# Antibody side chains at a ferredoxin interface

The target was a bacterial ferredoxin: MAIDKVWRDDDINTCVACKICQSFAPRVFKVFDKMIVMPGVDYDKYENEIREAVESCPTGIIKIEHK

The starting antibody Fv had heavy (HC) and light (LC) chains, each numbered sequentially: VH: EVQLLESGGGLVQPGGSLRLSCAASGFTFGKHIMSWVRQAPGKGLEWVSAISSSLGGTYYADSVKGRFTISRDNSKNTLYLQMNSLRDEDTAVYYCAKLTYYKNTILISDWGQGTLVTVSS VL: DIQMTQSPSSLSASVGDRVTITCQASQDIQLWANWYQQRPGKAPKLLIFEARRLHTGVPSRFSGSGSGTDFTFTISSLQPEDIATYYCQQLYDLQITFGQGTKLEIK

Modelled complex:
Amino acid sequence: MAIDKVWRDDDINTCVACKICQSFAPRVFKVFDKMIVMPGVDYDKYENEIREAVESCPTGIIKIEHK
Amino acid sequence: EVQLLESGGGLVQPGGSLRLSCAASGFTFGKHIMSWVRQAPGKGLEWVSAISSSLGGTYYADSVKGRFTISRDNSKNTLYLQMNSLRDEDTAVYYCAKLTYYKNTILISDWGQGTLVTVSS
Amino acid sequence: DIQMTQSPSSLSASVGDRVTITCQASQDIQLWANWYQQRPGKAPKLLIFEARRLHTGVPSRFSGSGSGTDFTFTISSLQPEDIATYYCQQLYDLQITFGQGTKLEIK
């Protein structure tokens, strides 16, 4: 399943800056005081890493949308 | 209006110490990453240090690591830079800088006017 | 540390000229390059962020392009008030680095 969109859903919960998502997919997620989804990324190249990040996010704020 | 007002600069001998302050207003200080950037006379910009708003910690350029300490007091909306073991090459204008999250990026949105530190025998 | 190598170090041009400044990062920083203007005696000011995006209130004659390691800053038609030093900067991590600057003068 190809990934079309990735975003942080701030309505669900607040990012706790744990950096777990960055460790799985450093080309997609950047964490300073909170996670940012990197612009201009071909998410299909990092599908497995993004899925690991979604599953491992302790606050469940990472969302994806398939094509 | 965002304002960043640096103070505490002055003349100091090599090996001495200074503490810089940056008084911030016009934004929610505690929610922003803050930074110090310096510029030696006639030279380019050199990043010095940054401090996270909460969980991310402190960061230093290699040239100042172990000698400078960045800190903040969110109750006073004030950023600090403790500079120890000062060297001639630390002579510069020191700018306070505010980082802002904007869409999917982070940027330096505002700069103070700077305070001059002169390290001279 | 990520090094930003800026070129040229200085540049002299006439009003109305197209001006191009380049910056090369020592590693792939995706779109995380910014450009600043510093007029003589003033604090720096953000012009371009995310390699290509104009900051609010910045005249449209300024533009940026590039990604990865190679970035370009352009002034399409130089104006007298554009006398300044221009800096590229990476913010890929909080070990921020600037290019050495390009001093722009009017002929």

All structures and binding effects here are model predictions, and experiments might show otherwise.

## CDR-L3 and CDR-H3

The first variant was HC G56→V + LC Y92→R + LC L94→I. G56 had no lasting contact, Y92 lay against target K30 and M38 while hydrogen-bonding to K30 through its backbone, and L94 met target F32. The combination was computed to be unfavorable. V56 reached target D33 and I94 kept F32, but R92 lost the tyrosine's contacts and sat near target R27 and K30, suggesting repulsion between positive charges.

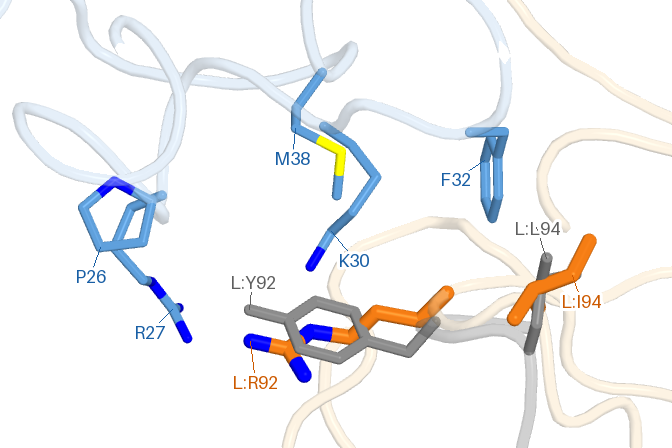
LC Y92→R + LC L94→I near target R27, K30 and F32, with old side chains gray, new ones orange and target residues blue. Dashes in these pictures mark polar contacts in a single prediction; the discussion ignores those that don't recur across predictions.

Next came HC Y101→E + HC I106→L + HC L107→Y. Y101 had rested on target D33, K34 and I36, hydrogen-bonding to the backbone of the first two; I106 touched target F32, and L107 made no regular contact. These swaps were computed to be favorable and were carried forward. E101 kept I36 and formed a salt bridge with target R8, a plausible source of the gain. L106 still met F32, Y107 remained uninvolved, and HC S54 and Y59 gained hydrogen bonds to D33 and the F32 backbone, respectively.

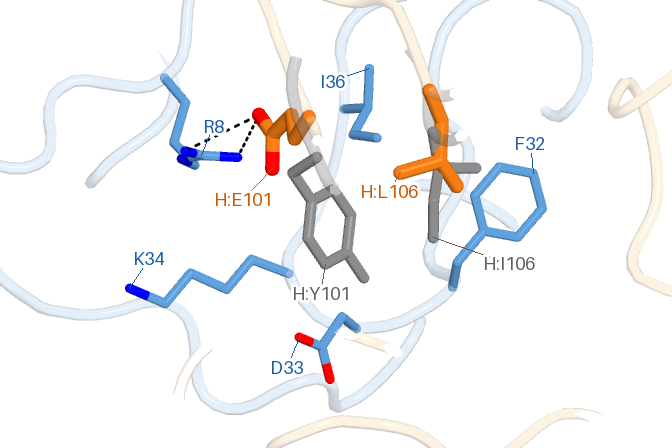
HC Y101→E + HC I106→L with target R8, F32 and I36.

In the best design so far, LC Y92 hydrogen-bonded to target R27 and leaned on K30 and M38, while LC D93 grazed target F32. LC Y92→Q + LC D93→I was computed to be strongly unfavorable. The model could not place this variant reliably. Removing an aromatic ring and an acid beside a basic patch may both have mattered.

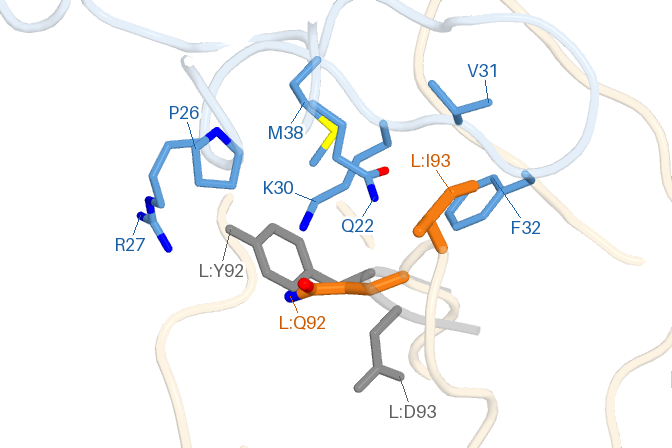
LC Y92→Q + LC D93→I, overlaid on the earlier design's pose, near target R27, K30 and M38.

## CDR-L1 and its neighbors

LC D28→T + LC L31→T + LC L91→I replaced a salt bridge and backbone hydrogen bond to target R27, along with faint contacts from L31 to target P39 and G40 and from L91 to target F32. The computed effect was neutral, and the swaps were not kept. T28, T31 and I91 only brushed R27, P39 and F32, respectively, and LC Q30 no longer rested on R27. New contacts, including an HC N104 hydrogen bond to the target V37 backbone, may have compensated.

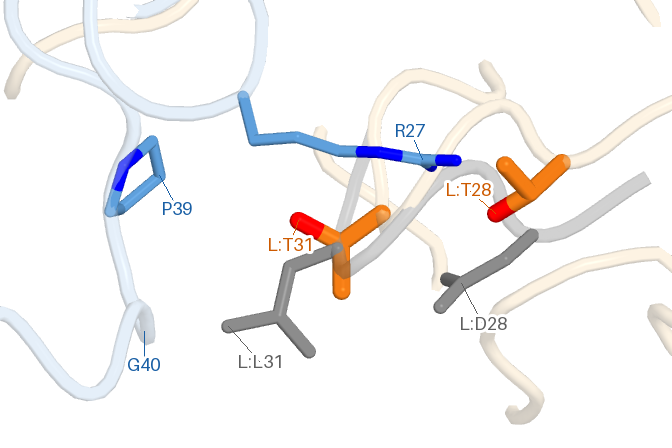
LC D28→T + LC L31→T beside target R27, P39 and G40.

HC T105→S + LC Q30→T shortened two side chains. T105 had skimmed target P39, while Q30 touched target R27 and M38 and hydrogen-bonded to the R27 backbone. Computed to be favorable, this variant became the best design so far. S105 made no lasting contact, and T30 only skirted target M38, P39 and V41. The benefit was perhaps indirect: HC N104 bonded to the target V37 backbone, LC W32 reached target K30, and LC L94 reached target V31.

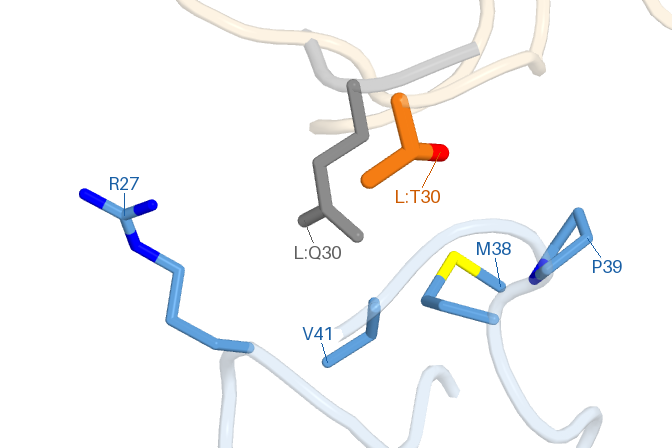
LC Q30→T with target R27, M38, P39 and V41.

## Around target F32, D33 and I36

In HC I33→V + HC S54→T + LC T30→N, the outgoing I33 covered target F32 and D33, S54 hydrogen-bonded to D33, and T30 lay loosely by target M38, P39 and V41. The computed result was markedly unfavorable. T54 still bonded to D33, and N30 gained a bond to the P39 backbone. However, V33 lost F32, HC Y59 lost a hydrogen bond to target K19, and LC L94 left target V31. These losses apparently outweighed the gains.

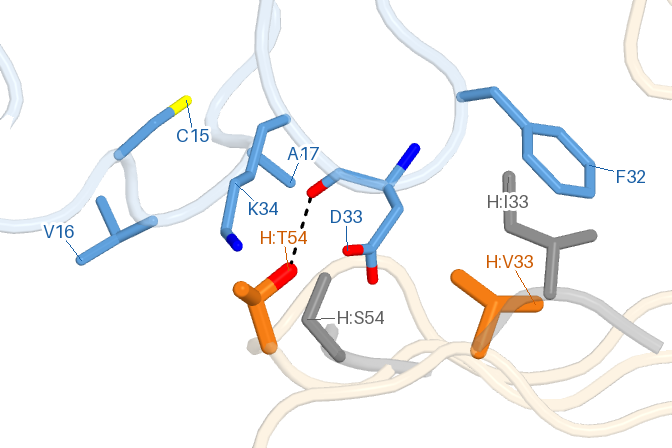
HC I33→V + HC S54→T near target F32, D33 and K34.

HC L99→A + HC L106→V trimmed a leucine that grazed target F32 and another that sat against F32 and I36. This pair was computed to be strongly unfavorable. A99 lost contact and V106 scarcely reached I36, while HC Y59 lost its K19 bond and F32 packing and HC N104 lost its V37 bond. The smaller side chains probably left this hydrophobic patch underfilled.

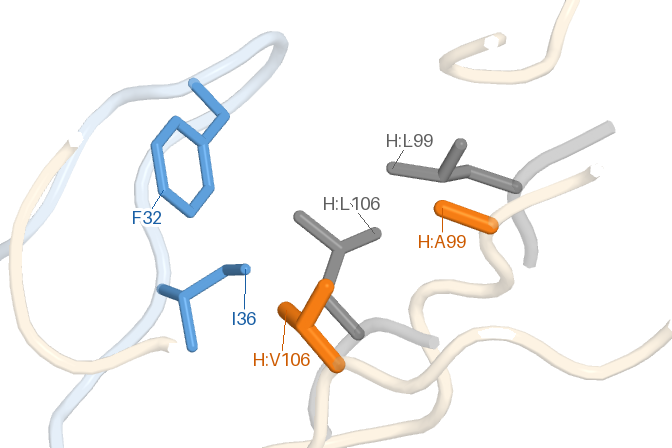
HC L99→A + HC L106→V beside target F32 and I36.

The variant HC I33→L + HC E101→Y + LC R53→K altered the contact of I33 with target F32 and D33, that of E101 with target R8 and I36, and the uninvolved R53. It was computed to be unfavorable. L33 retained both partners, K53 stayed clear, and Y101 recovered its original contacts, but the R8 salt bridge disappeared, as did the LC Y92 bond to target K30. This again suggested a preference for glutamate at HC 101, although that swap was never tested alone.

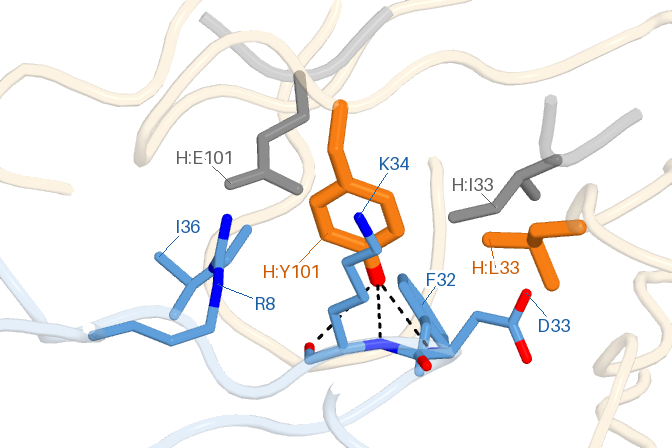
HC I33→L + HC E101→Y with target R8, F32, D33 and K34.

HC L106→R + LC L31→T exchanged leucines that met target F32 and I36, and target P39, respectively. The outcome was computed to be sharply unfavorable, and no dependable complex emerged. Since L31→T had appeared in a neutral variant, the likelier cause was a charged arginine against nonpolar side chains.

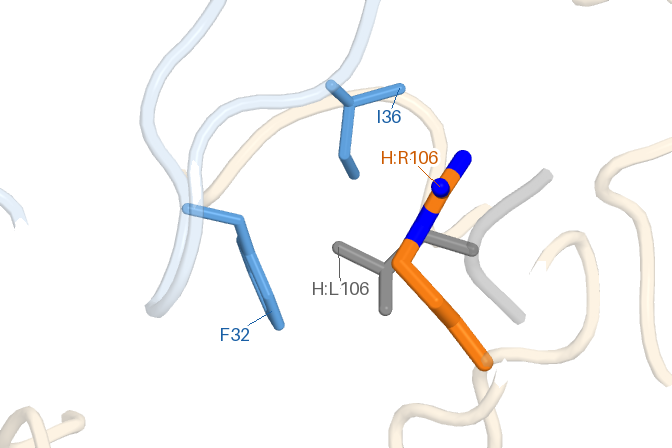
HC L106→R next to target F32 and I36.

Three leucines changed in HC L55→R + HC L99→W + LC L94→F. L55 had brushed target V16 and A17, L99 had brushed target F32, and L94 rested on target V31 and F32. Together the swaps were computed to be unfavorable. R55 stayed peripheral, W99 made no lasting contact, and F94 kept only F32, so the added bulk seemed to fit no better.

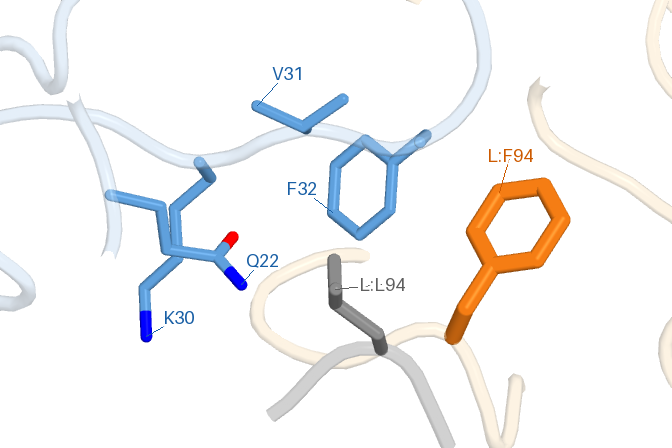
LC L94→F beside target V31 and F32.

HC I33→M + LC I96→W involved one isoleucine touching target F32 and D33 and another without a regular partner. The pair was computed to be favorable and was carried forward. M33 kept both contacts, W96 reached F32, and LC D93 formed a salt bridge with target K30. The large indole and the new charge pair plausibly outweighed the weakening of contacts from HC L106 to F32, LC W32 to K30 and LC L94 to V31.

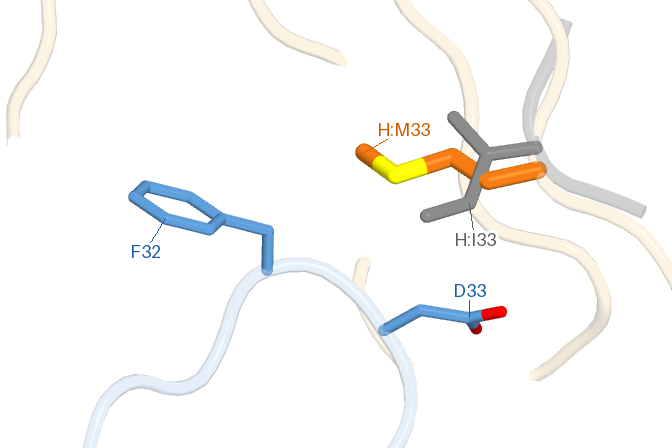
HC I33→M against target F32 and D33.

## CDR-H2 and accompanying light-chain sites

Before HC Y59→I + LC D28→T + LC W32→H, Y59 lay against target F32 and hydrogen-bonded to its backbone and to target K19. D28 paired with target R27, and W32 spanned target I36, M38 and P39. The variant was computed to be strongly unfavorable, and its position on the target was uncertain. D28→T had been tolerated in another combination, which pointed toward the loss of one or both large aromatics.

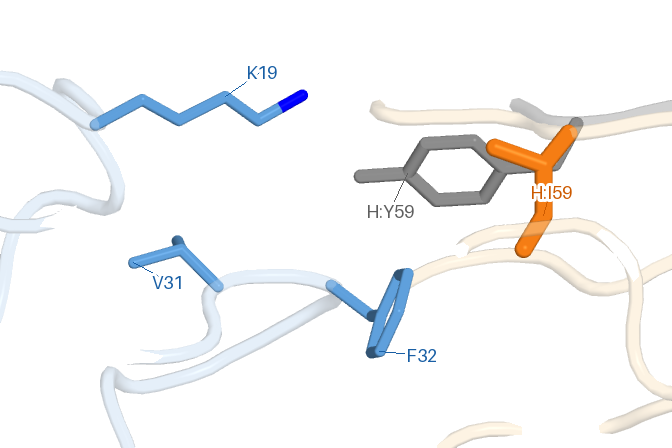
HC Y59→I, overlaid on the earlier design's pose, near target K19, V31 and F32.

HC S52→T + LC A33→V enlarged a serine hydrogen-bonded to target D33 and an alanine outside the contact surface. This change was computed to be unfavorable. V33 remained uninvolved, and T52 touched D33 without bonding to it, perhaps because its methyl group misaligned the hydroxyl. Bonds from HC Y59 to target K19 and LC Y92 to target R27 also vanished.

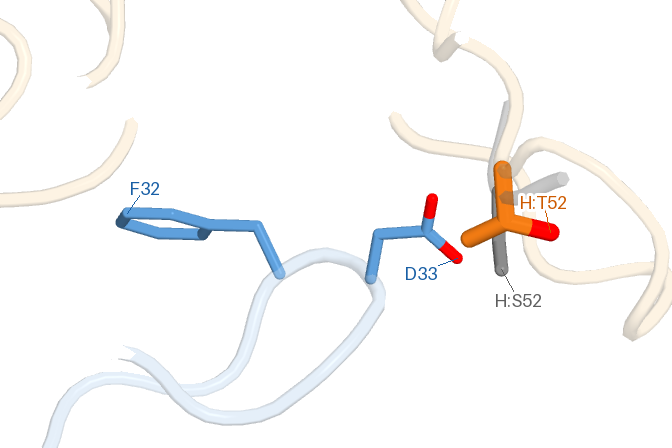
HC S52→T with target F32 and D33.

The same serine changed in HC S52→T + LC L91→I + LC L94→I, alongside leucines that met target F32 faintly (L91) and closely (L94). The computed effect was again unfavorable. Both isoleucines preserved those contacts, whereas T52 once more lost the D33 hydrogen bond, making it the likeliest shared cause.

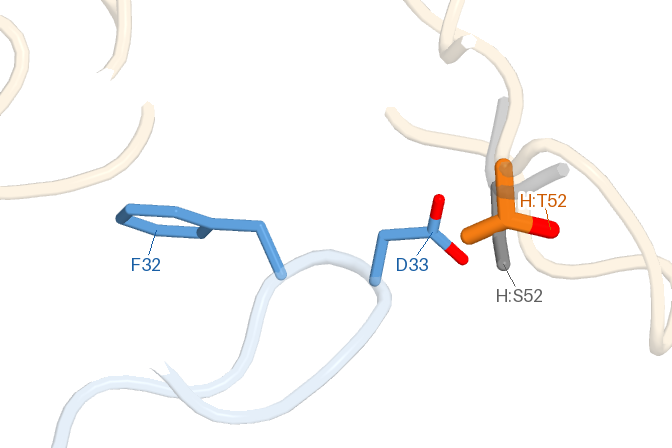
HC S52→T, from the three-swap variant, beside target F32 and D33.

HC S52→D + HC L106→Q replaced that hydrogen-bonding serine and a leucine now only lightly touching target F32 and I36. It was computed to be strongly unfavorable, with no trustworthy placement. Aspartate would be expected to repel target D33, and polar glutamine to suit the hydrophobic patch poorly.

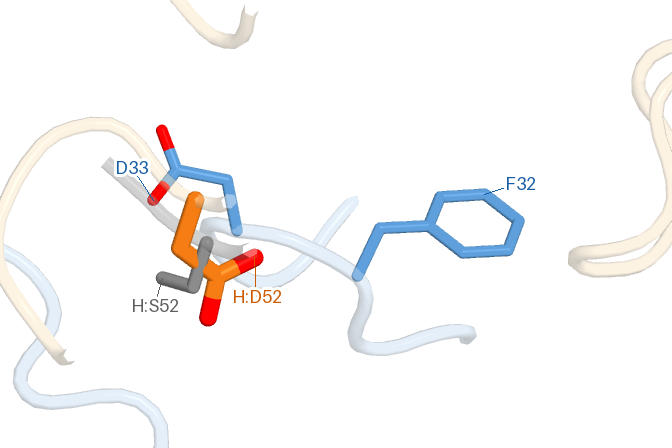
HC S52→D near target F32 and D33.

## What the target favors

The best design overall carried HC I33→M + HC Y101→E + HC T105→S + HC I106→L + HC L107→Y + LC Q30→T + LC I96→W. It was computed to be far more favorable than the start, with a confidently predicted interface.

Its sequence was: VH: EVQLLESGGGLVQPGGSLRLSCAASGFTFGKHMMSWVRQAPGKGLEWVSAISSSLGGTYYADSVKGRFTISRDNSKNTLYLQMNSLRDEDTAVYYCAKLTEYKNSLYISDWGQGTLVTVSS VL: DIQMTQSPSSLSASVGDRVTITCQASQDITLWANWYQQRPGKAPKLLIFEARRLHTGVPSRFSGSGSGTDFTFTISSLQPEDIATYYCQQLYDLQWTFGQGTKLEIK

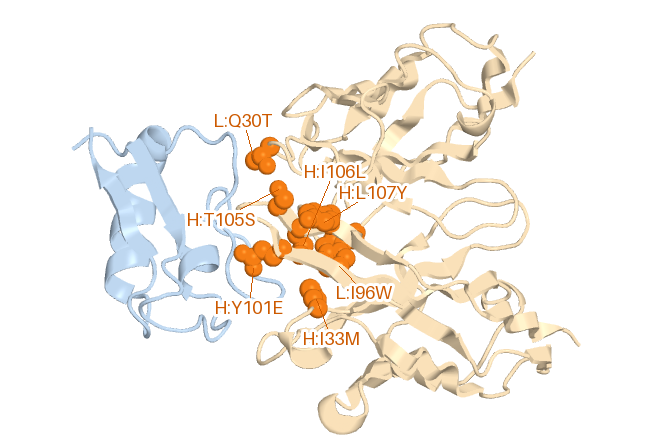
The whole final complex, with the target pale blue, the binder pale orange and side chains differing from the start as orange spheres.

Because swaps came in groups, individual preferences remained inferences. The predictions favored surrounding target F32 with hydrophobic and aromatic side chains: methionine at HC 33, leucine at LC 94, tryptophan at LC 96, and tyrosine at HC 59, whose hydroxyl could also accept a hydrogen bond from target K19. Target I36, M38 and P39 suited tryptophan at LC 32, with leucine at HC 106 bordering I36 and tyrosine at LC 92 covering K30 and M38.

Around this core, the predictions favored acids facing basic residues: HC E101 with target R8, LC D93 with target K30 and, less critically, LC D28 with target R27. Target D33 suited small hydroxyl donors at HC 52 and 53, and the target V37 backbone offered a hydrogen bond to HC N104.

The predictions argued against like charges beside target R27, K30 or D33, threonine at HC 52, smaller or polar residues at HC 106, and removal of the interface aromatics at HC 59, LC 32 and LC 92.